# Reading a nanobody's interface with an Acinetobacter AHH protein

The surface this nanobody covers is mostly helical, mixing hydrophobic and polar side chains, with loops at its edges. It belongs to an AHH domain-containing protein from Acinetobacter, and the sequence here may be just one domain.

Target: MVWIDPFGLTCKSWLAKALDAGHTIPSDMTRPHGHHIVFKGKFEKTAYAPYVNKSKSILKKYGIDPVNDPANLMIANNGQGVHTVENAKKVSVELTKADREISSAVKCEQITVAQSKVLMRAELQIIGQKFLEVIDNGFVA

Starting nanobody: QVQLVESGGGLVQAGGSLRLSCAASGFTSSPLSMAWYRQAPGKEREWVAAIYTFLDSTKYADSVKGRFTISRDNAKNTVYLQMNSLKPEDTAVYYCYVLDLRNYWGQGTQVTVSA

In silico complex, binder last:
């Protein structure tokens, strides 16, 4: 038996999974790393908890696995300082707004449940870019 | 077949304006979202603006907010991007994007903003 991806012998890194999902490494990025837009792990149990757990529940409502779904991945510079309580809050606020709009559209039969899941995945990527863009706008090489 | 055709790109001096258009054809129903993305050389393709078709709700990247306006014409299945107060950093290939149950991309139109 051959063990390579898809028959590979090792788990892919989050960076590798983000690249497989179609992300590219910007040429000026020195420490590329795969980041979860909605944080996971230890962030569920600290000062992050109100925001991360709210965000996680919204993702699960739309069938998005917070750990493994590529929709919850992006590429950012390692050590860029993205894992802050304020960023977790910003993500939670934006997801709550999107959930309100999309769930209302489903309830009013403007879109189907299947359509809502596709739309929320696209929205999650936009949300990820917004907090990365804030860093980019303030960072001049 | 679904087709997205962008137009309206070109060369413009800083402070100038351009209007991009994207004609969408081949859809059997209204799409969920229409958007503009852009890609500068050596950079990741980045989101610029989006509109939810069912609400006409618009969203903008912070770098273009207040300068760019996304709109659509319901009757023509066309999305527009009005770009005002253009800056050299807006130089990129601009792509039309349509979300239905699948992702659809246009071929891109070049926008070049000279100092």
């Amino acid at each position: 038996m051959v063990w390579i991806d898809p028959f590979g012998l090792t788990c892919k890194s989050w960076l590798a999974k983000a690249l497989d999902a179609g992300h590219t490494i910007p040429s000026d990025m020195t420490r590329p790393h795969g980041h979860h837009i909605v944080f996971k792990g230890k962030f569920e149990k600290t000062a992050y908890a109100p925001y991360v757990n709210k965000s996680k529940s919204i993702l699960k409502k739309y069938g998005i696995d917070p750990v493994n779904d590529p929709a919850n991945l992006m590429i950012a510079n390692n050590g860029q300082g993205v894992h802050t309580v304020e960023n977790a809050k910003k993500v939670s606020v934006e997801l709550t707004k999107a959930d309100r709009e999309i769930s209302s559209a489903v309830k009013c039969e403007q879109i189907t449940v299947a359509q809502s899941k596709v739309l929320m995945r696209a929205e999650l990527q936009i949300i990820g870019q917004k907090f990365l863009e804030v860093i980019d706008n303030g960072f001049v090489a | 077949q679904v087709q997205l055709v962008e137009s309206g790109g070109g060369l413009v001096q800083a402070g100038g304006s351009l209007r991009l258009s994207c004609a969408a054809s081949g859809f059997t129903s209204s799409p969920l979202s229409m958007a503009w993305y852009r890609q500068a050389p050596g950079k990741e393709r980045e989101w610029v603006a989006a509109i939810y078709t069912f609400l006409d709700s618009t969203k903008y990247a912070d770098s273009v907010k207040g300068r760019f306006t996304i709109s659509r014409d319901n009757a023509k299945n066309t999305v527009y991007l009005q770009m005002n107060s253009l800056k050299p950093e807006d130089t990129a290939v601009y792509y039309c994007y349509v979300l239905d149950l699948r992702n659809y991309w246009g071929q891109g139109t070049q926008v070049t903003v000279s100092a």

Every structure and outcome below is a computed prediction, untested at the bench. Residues are numbered sequentially along each chain, not by an antibody scheme. Each round alters the parent sequence, meaning the best binder so far, in its complementarity-determining regions (CDRs).

## Round 1: Leu32 and Tyr97

Are alanine in place of Leu32 and phenylalanine in place of Tyr97 predicted to harm or help the complex? They harm it badly.

In the parent, Leu32 of CDR1 rests against the target's Ile111 and Gln115, while Tyr97 of CDR3 grazes its Ala122. The variant has no reliable placement. Alanine's smaller surface may matter, but the two replacements cannot be separated.

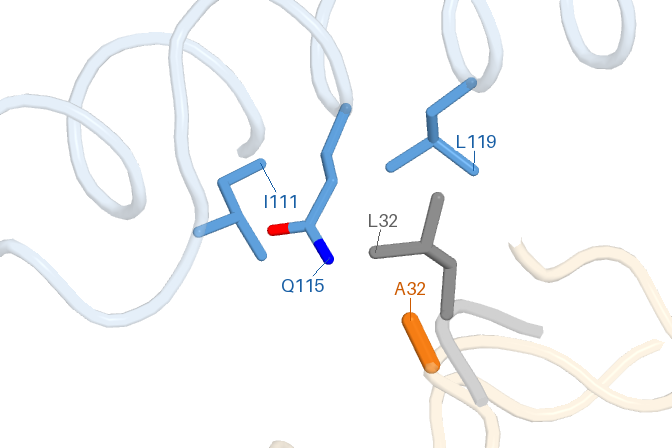
Alanine in place of Leu32, overlaid on the parent's pose near target Ile111, Gln115 and Leu119, with the old side chain gray, the new one orange and target residues blue. Throughout, dashed lines are the polar contacts of just the one model drawn; only those that persist from model to model count as bonds in the text.

## Round 2: Leu101

Does glutamine in place of Leu101 compromise predicted binding? Yes, severely.

This CDR3 leucine lies against the target's Gln115, and with glutamine no convincing pose emerges. Even a polar residue like Gln115 offers carbon atoms to pack against, so a hydrophobic partner probably suits it better than another amide.

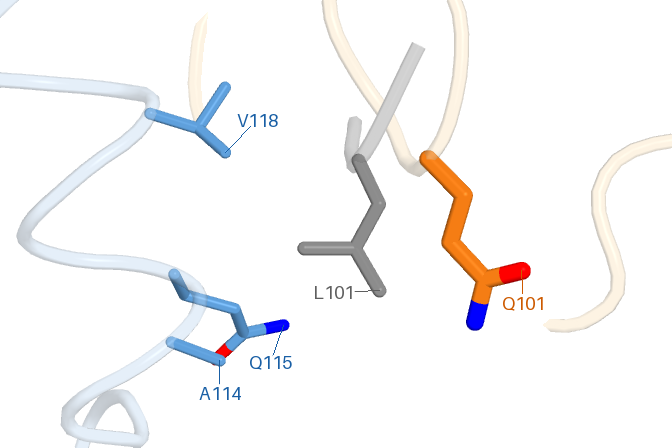
Glutamine in place of Leu101, overlaid on the parent's pose beside target Ala114, Gln115 and Val118.

## Round 3: Ser33

With arginine in place of Ser33, is predicted binding up, down or flat? Far down.

Ser33, in CDR1, only brushes the target's Leu119. The arginine variant cannot be placed with confidence, perhaps because a long, charged side chain fits poorly beside that hydrophobic surface.

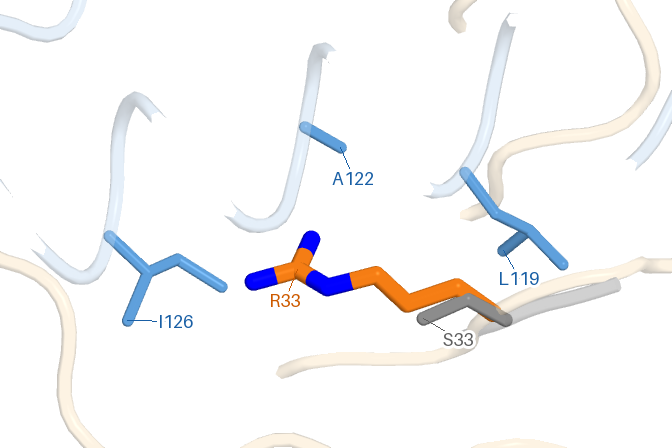
Arginine in place of Ser33, with target Leu119, Ala122 and Ile126.

## Round 4: Tyr97

Is asparagine in place of Tyr97 harmful or helpful to the modelled complex? Harmful.

The faint contact with target Ala122 disappears and the binder shifts. It picks up packing elsewhere, including Leu99 on that alanine, but loses a framework hydrogen bond to target Ser27 and a salt bridge to target Asp28. Tyrosine may support the binder's shape more than it grips the target.

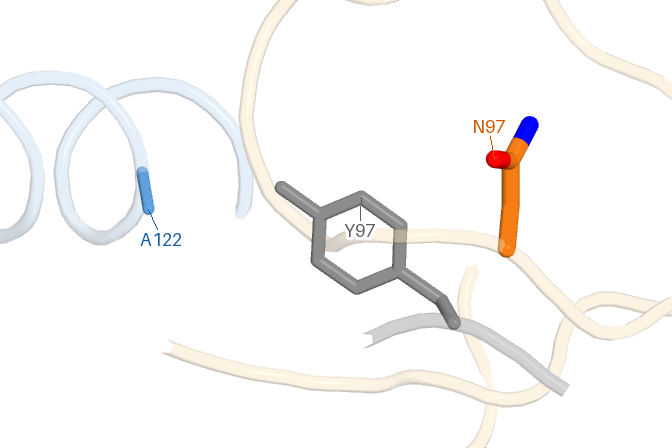
Asparagine in place of Tyr97, with target Ala122.

## Round 5: Arg102

Does asparagine in place of Arg102 weaken predicted binding? No, it improves it, and this variant becomes the parent sequence.

Neither side chain at this CDR3 position holds a steady contact with the target. Elsewhere, the binder's Lys59 stops packing against target Glu123. The contacts do not explain the gain.

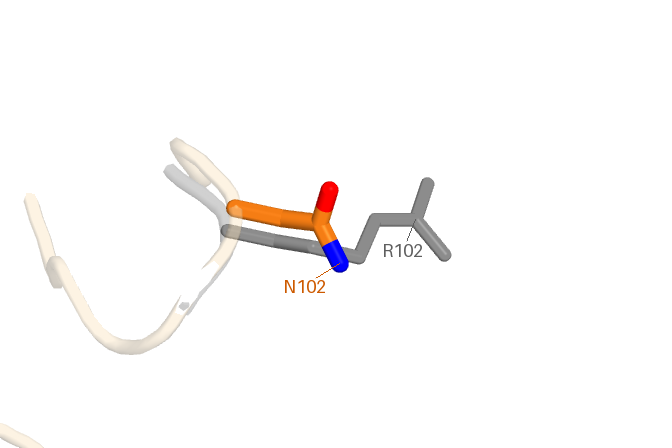
Asparagine in place of Arg102, with no target residue near enough to draw.

## Round 6: Tyr52 and Asp100

Do asparagine in place of Tyr52 and tryptophan in place of Asp100 move predicted binding up, down or nowhere? Steeply down.

Tyr52 of CDR2 lays its ring on target Leu119 and hydrogen-bonds to target Glu123, while Asp100 of CDR3 skims target Val118. The variant finds no dependable pose. Losing the ring or adding tryptophan's bulk could each be responsible.

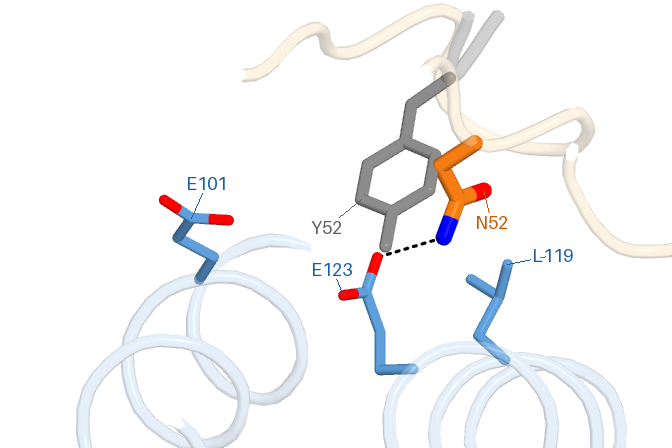
Asparagine in place of Tyr52, with target Glu101, Leu119 and Glu123.

## Round 7: Tyr52 and Leu99

Should glutamate in place of Tyr52, with tyrosine in place of Leu99, hurt or help the complex? It is predicted to hurt greatly.

Leu99 of CDR3 normally sits on the target's Val118 and Leu119, but here the pose is uncertain. Glutamate could repel target Glu123, which Tyr52 bonds to, and the new tyrosine could crowd the helix. Neither is tested alone.

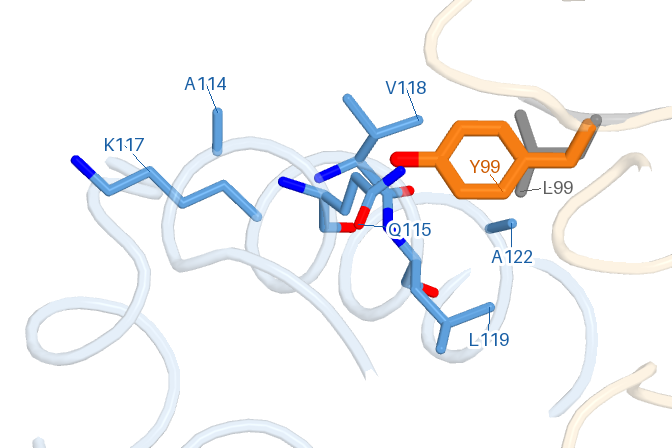
Tyrosine in place of Leu99, overlaid on the parent's pose near target Val118, Leu119 and Ala122.

## Round 8: Phe54 and Leu55

Do tyrosine in place of Phe54 and isoleucine in place of Leu55 compromise predicted binding? No, they improve it, and both join the parent sequence.

Tyrosine keeps this CDR2 ring on target Ala105, Ile111 and Leu119, though a backbone hydrogen bond to target Gln110 goes. Isoleucine trades leucine's packing on target Glu101 for a light touch on Gln110. The binder's Tyr52 now also packs on target Glu123, and its Leu101 on target Ala114. The pair may seat the loops more snugly, but neither replacement earns the credit alone.

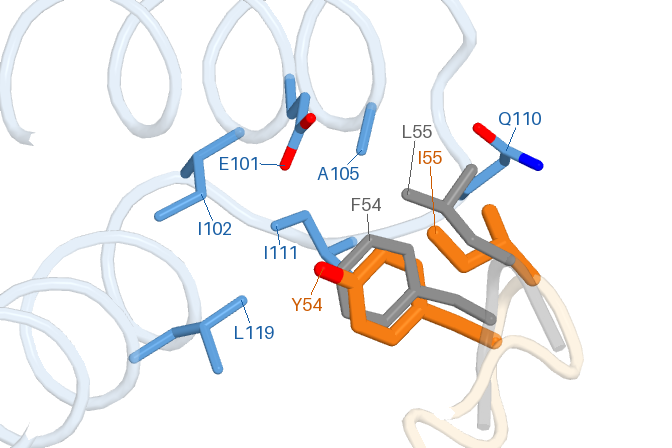
Tyrosine and isoleucine in place of Phe54 and Leu55, with target Glu101, Ala105, Gln110, Ile111 and Leu119.

## Round 9: Tyr54 and Tyr97

With phenylalanine in place of Tyr54 and isoleucine in place of Tyr97, is expected binding up, down or flat? Well down.

Of the ring's three target partners, only Ile111 remains, and position 97 loses touch with target Ala122. The binder shifts, breaking framework hydrogen bonds to target His23 and Ser27. Since phenylalanine served in earlier parents and round 4 also shifted the pose, losing Tyr97 is the likelier, though unproven, cause.

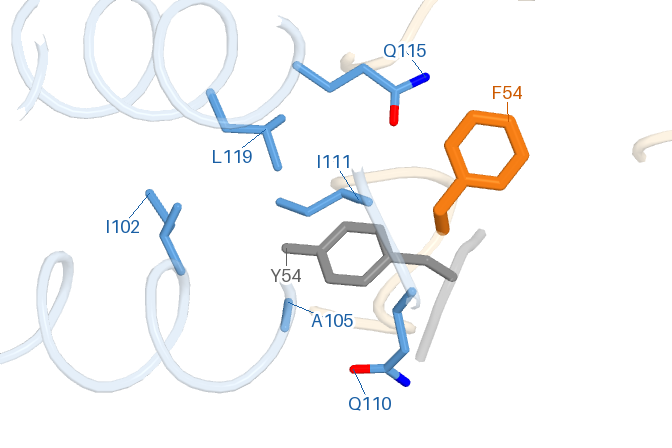
Phenylalanine in place of Tyr54, with target Ala105, Ile111 and Leu119.

## Round 10: Leu32

Is valine in place of Leu32 predicted to be harmful or helpful? Very harmful.

The shorter side chain keeps target Gln115 but loses target Ile111. Farther off, the binder's Glu44 lets go of target His23, and its Gly42 loses a hydrogen bond to target Ser27. With serine next door, valine may leave CDR1 too little contact to steady the binder.

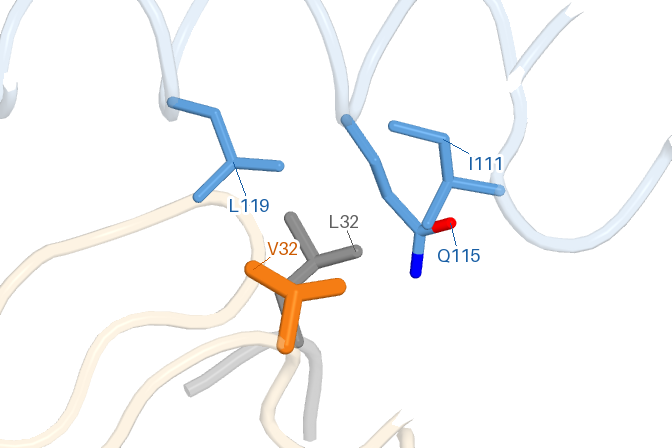
Valine in place of Leu32, with target Ile111, Gln115 and Leu119.

## Round 11: Tyr52 and Asn103

Do phenylalanine in place of Tyr52 and arginine in place of Asn103 compromise modelled binding? Yes, heavily.

No trustworthy pose remains. Phenylalanine lacks the hydroxyl that can bond to target Glu123, a plausible cost. Asn103 of CDR3 has no lasting target contact, but the added arginine could still contribute.

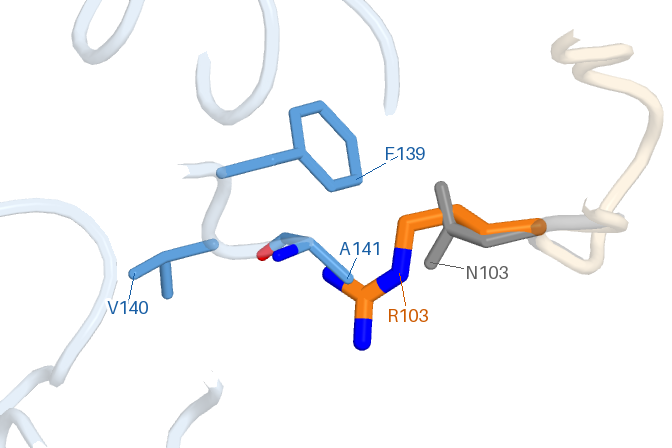
Arginine in place of Asn103, overlaid on the parent's pose near target Phe139, Val140 and Ala141.

## Round 12: Leu32 and Ser33

Given valine in place of Leu32 and glutamine in place of Ser33, is predicted binding up, down or flat? Up, and the parent sequence takes both.

Valine again holds only target Gln115. Where serine has no steady contact in this parent, glutamine lightly meets target Leu119, Ala122, Glu123 and Ile126. Round 10 differs only by lacking glutamine, so glutamine makes the difference alongside valine. It probably fills a gap without the length and charge of arginine.

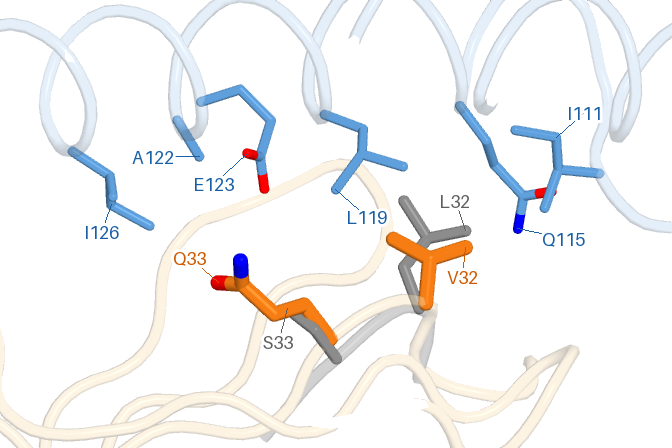
Valine and glutamine in place of Leu32 and Ser33, with target Gln115, Leu119, Ala122, Glu123 and Ile126.

## Round 13: Ile55 and Asp100

Are serine in place of Ile55 and asparagine in place of Asp100 harmful or helpful? Neither; the prediction is roughly neutral, and the parent stays.

Serine gives up a slight contact with target Gln110, while asparagine skims target Gln115 and Val118 just as aspartate does. A few contacts appear nearby, but both positions seem peripheral.

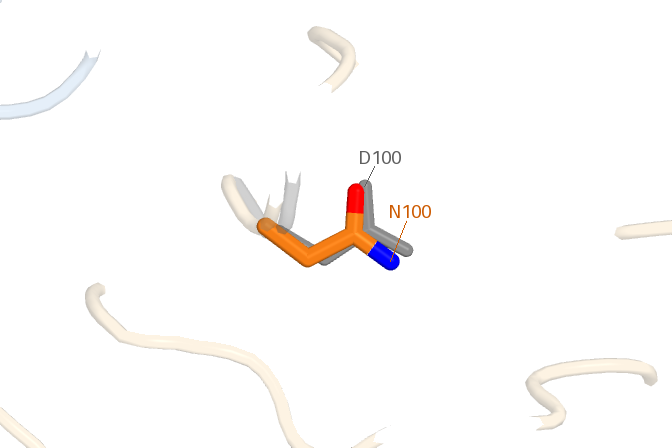
Asparagine in place of Asp100, with no target residue close enough to show.

## Round 14: Ile55

Does threonine in place of Ile55 compromise predicted binding? No, it about matches the parent, which is kept.

Both branched side chains just reach target Gln110. The binder's Val32 gains target Ile111 and its Tyr54 gains a backbone bond to Gln110, to no clear benefit. Position 55 apparently need not be hydrophobic.

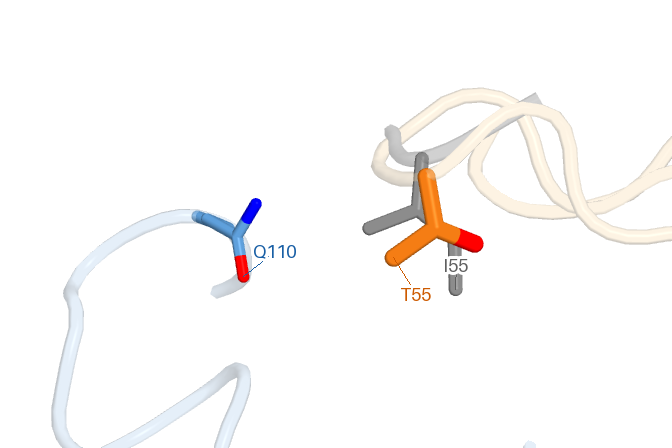
Threonine in place of Ile55, with target Gln110.

## Round 15: Ser30 and Leu99

With threonine in place of Ser30 and phenylalanine in place of Leu99, is modelled binding up, down or flat? Sharply down.

Position 30, in CDR1, loses its faint touch on target Gln115. Phenylalanine leaves target Val118 and Leu119 for Arg121, Ala122 and Gln125 farther along the helix, and the shifted binder loses its bonds to target Ser27. The ring may not fit leucine's spot, though threonine could share the blame.

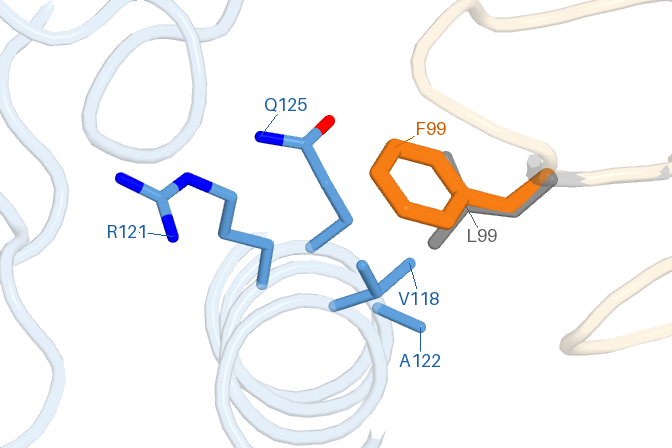
Phenylalanine in place of Leu99, with the parent overlaid on the variant, near target Val118, Arg121, Ala122 and Gln125.

## Round 16: Tyr54

Is asparagine in place of Tyr54 expected to harm or help the complex? It harms it.

Tyrosine spans target Ala105, Gln110, Ile111 and Leu119, whereas asparagine keeps only Gln110 and Ile111. A small amide probably cannot cover this largely hydrophobic patch as a ring does.

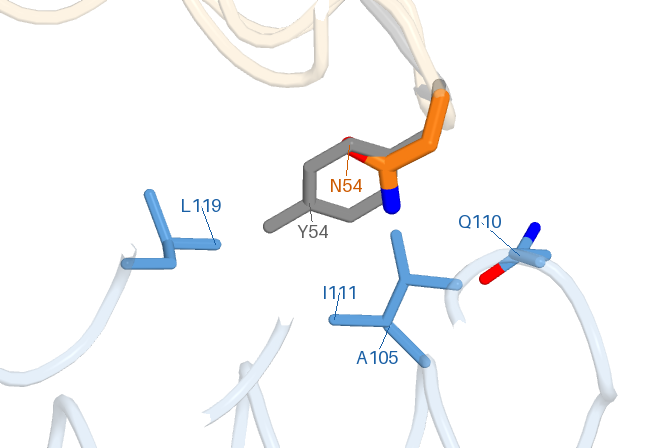
Asparagine in place of Tyr54, with target Ala105, Gln110, Ile111 and Leu119.

## Round 17: Tyr54 and Leu99

Do tryptophan in place of Tyr54 and phenylalanine in place of Leu99 compromise predicted binding? Yes, greatly.

The binder shifts, with tryptophan leaving tyrosine's patch for target Gln115 and Val118. Phenylalanine lands on target Arg121 and Ala122, as in round 15. That repetition casts suspicion on position 99 and leaves tryptophan's own effect unresolved.

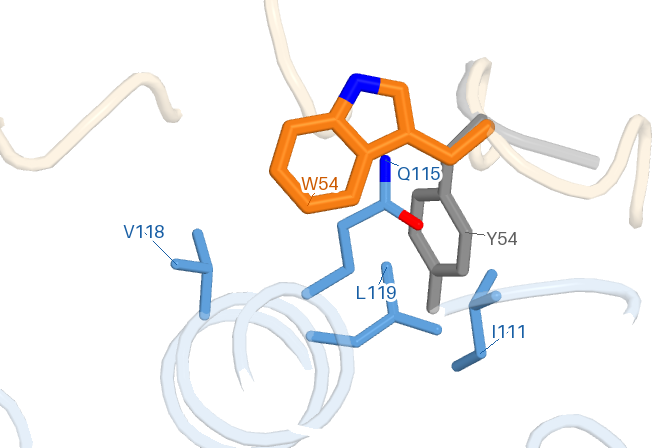
Tryptophan in place of Tyr54, with the parent overlaid on the variant, near target Ile111, Gln115, Val118 and Leu119.

## What this target wants

The best design comes from round 12 and carries Val32, Gln33, Tyr54, Ile55 and Asn102. It is predicted to bind far better than the start, with a confidently modelled interface.

Final nanobody: QVQLVESGGGLVQAGGSLRLSCAASGFTSSPVQMAWYRQAPGKEREWVAAIYTYIDSTKYADSVKGRFTISRDNAKNTVYLQMNSLKPEDTAVYYCYVLDLNNYWGQGTQVTVSA

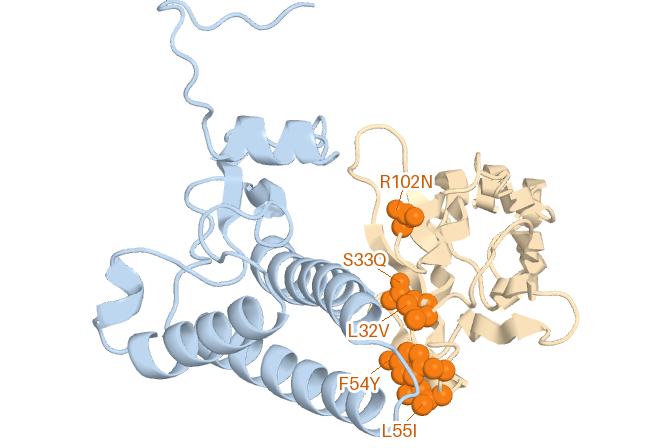
The whole final complex, with the target pale blue, the binder pale orange and side chains that differ from the start as orange spheres.

The predictions favor close-fitting cover around the target's Leu119. On the binder, that means leucines at 99 and 101, a single aromatic ring at 54, and Tyr52, which both packs and bonds to target Glu123. The evidence at 52 and 99 comes only from paired replacements. Val32 is favored with Gln33 but not with serine, and Tyr97 seems worth keeping despite its slight contact. Asparagine is preferred to arginine at 102, while 55 tolerates small polar residues.

Around this core, the binder's Lys59 forms a salt bridge with target Glu123. Its framework residues Gly42, Glu44 and Trp47 hold target Ser27, His23, and Ile126 with Gln129, respectively. Binder Glu46 lies near the like-charged target Glu133, an untested possible liability.

The predictions argue against arginine at 33, glutamine at 101, asparagine at 54 or 97, and probably rings at 99 or any loss of Tyr52. They also disfavor changes that slide the binder along the helix, where new contacts do not make up for those given up.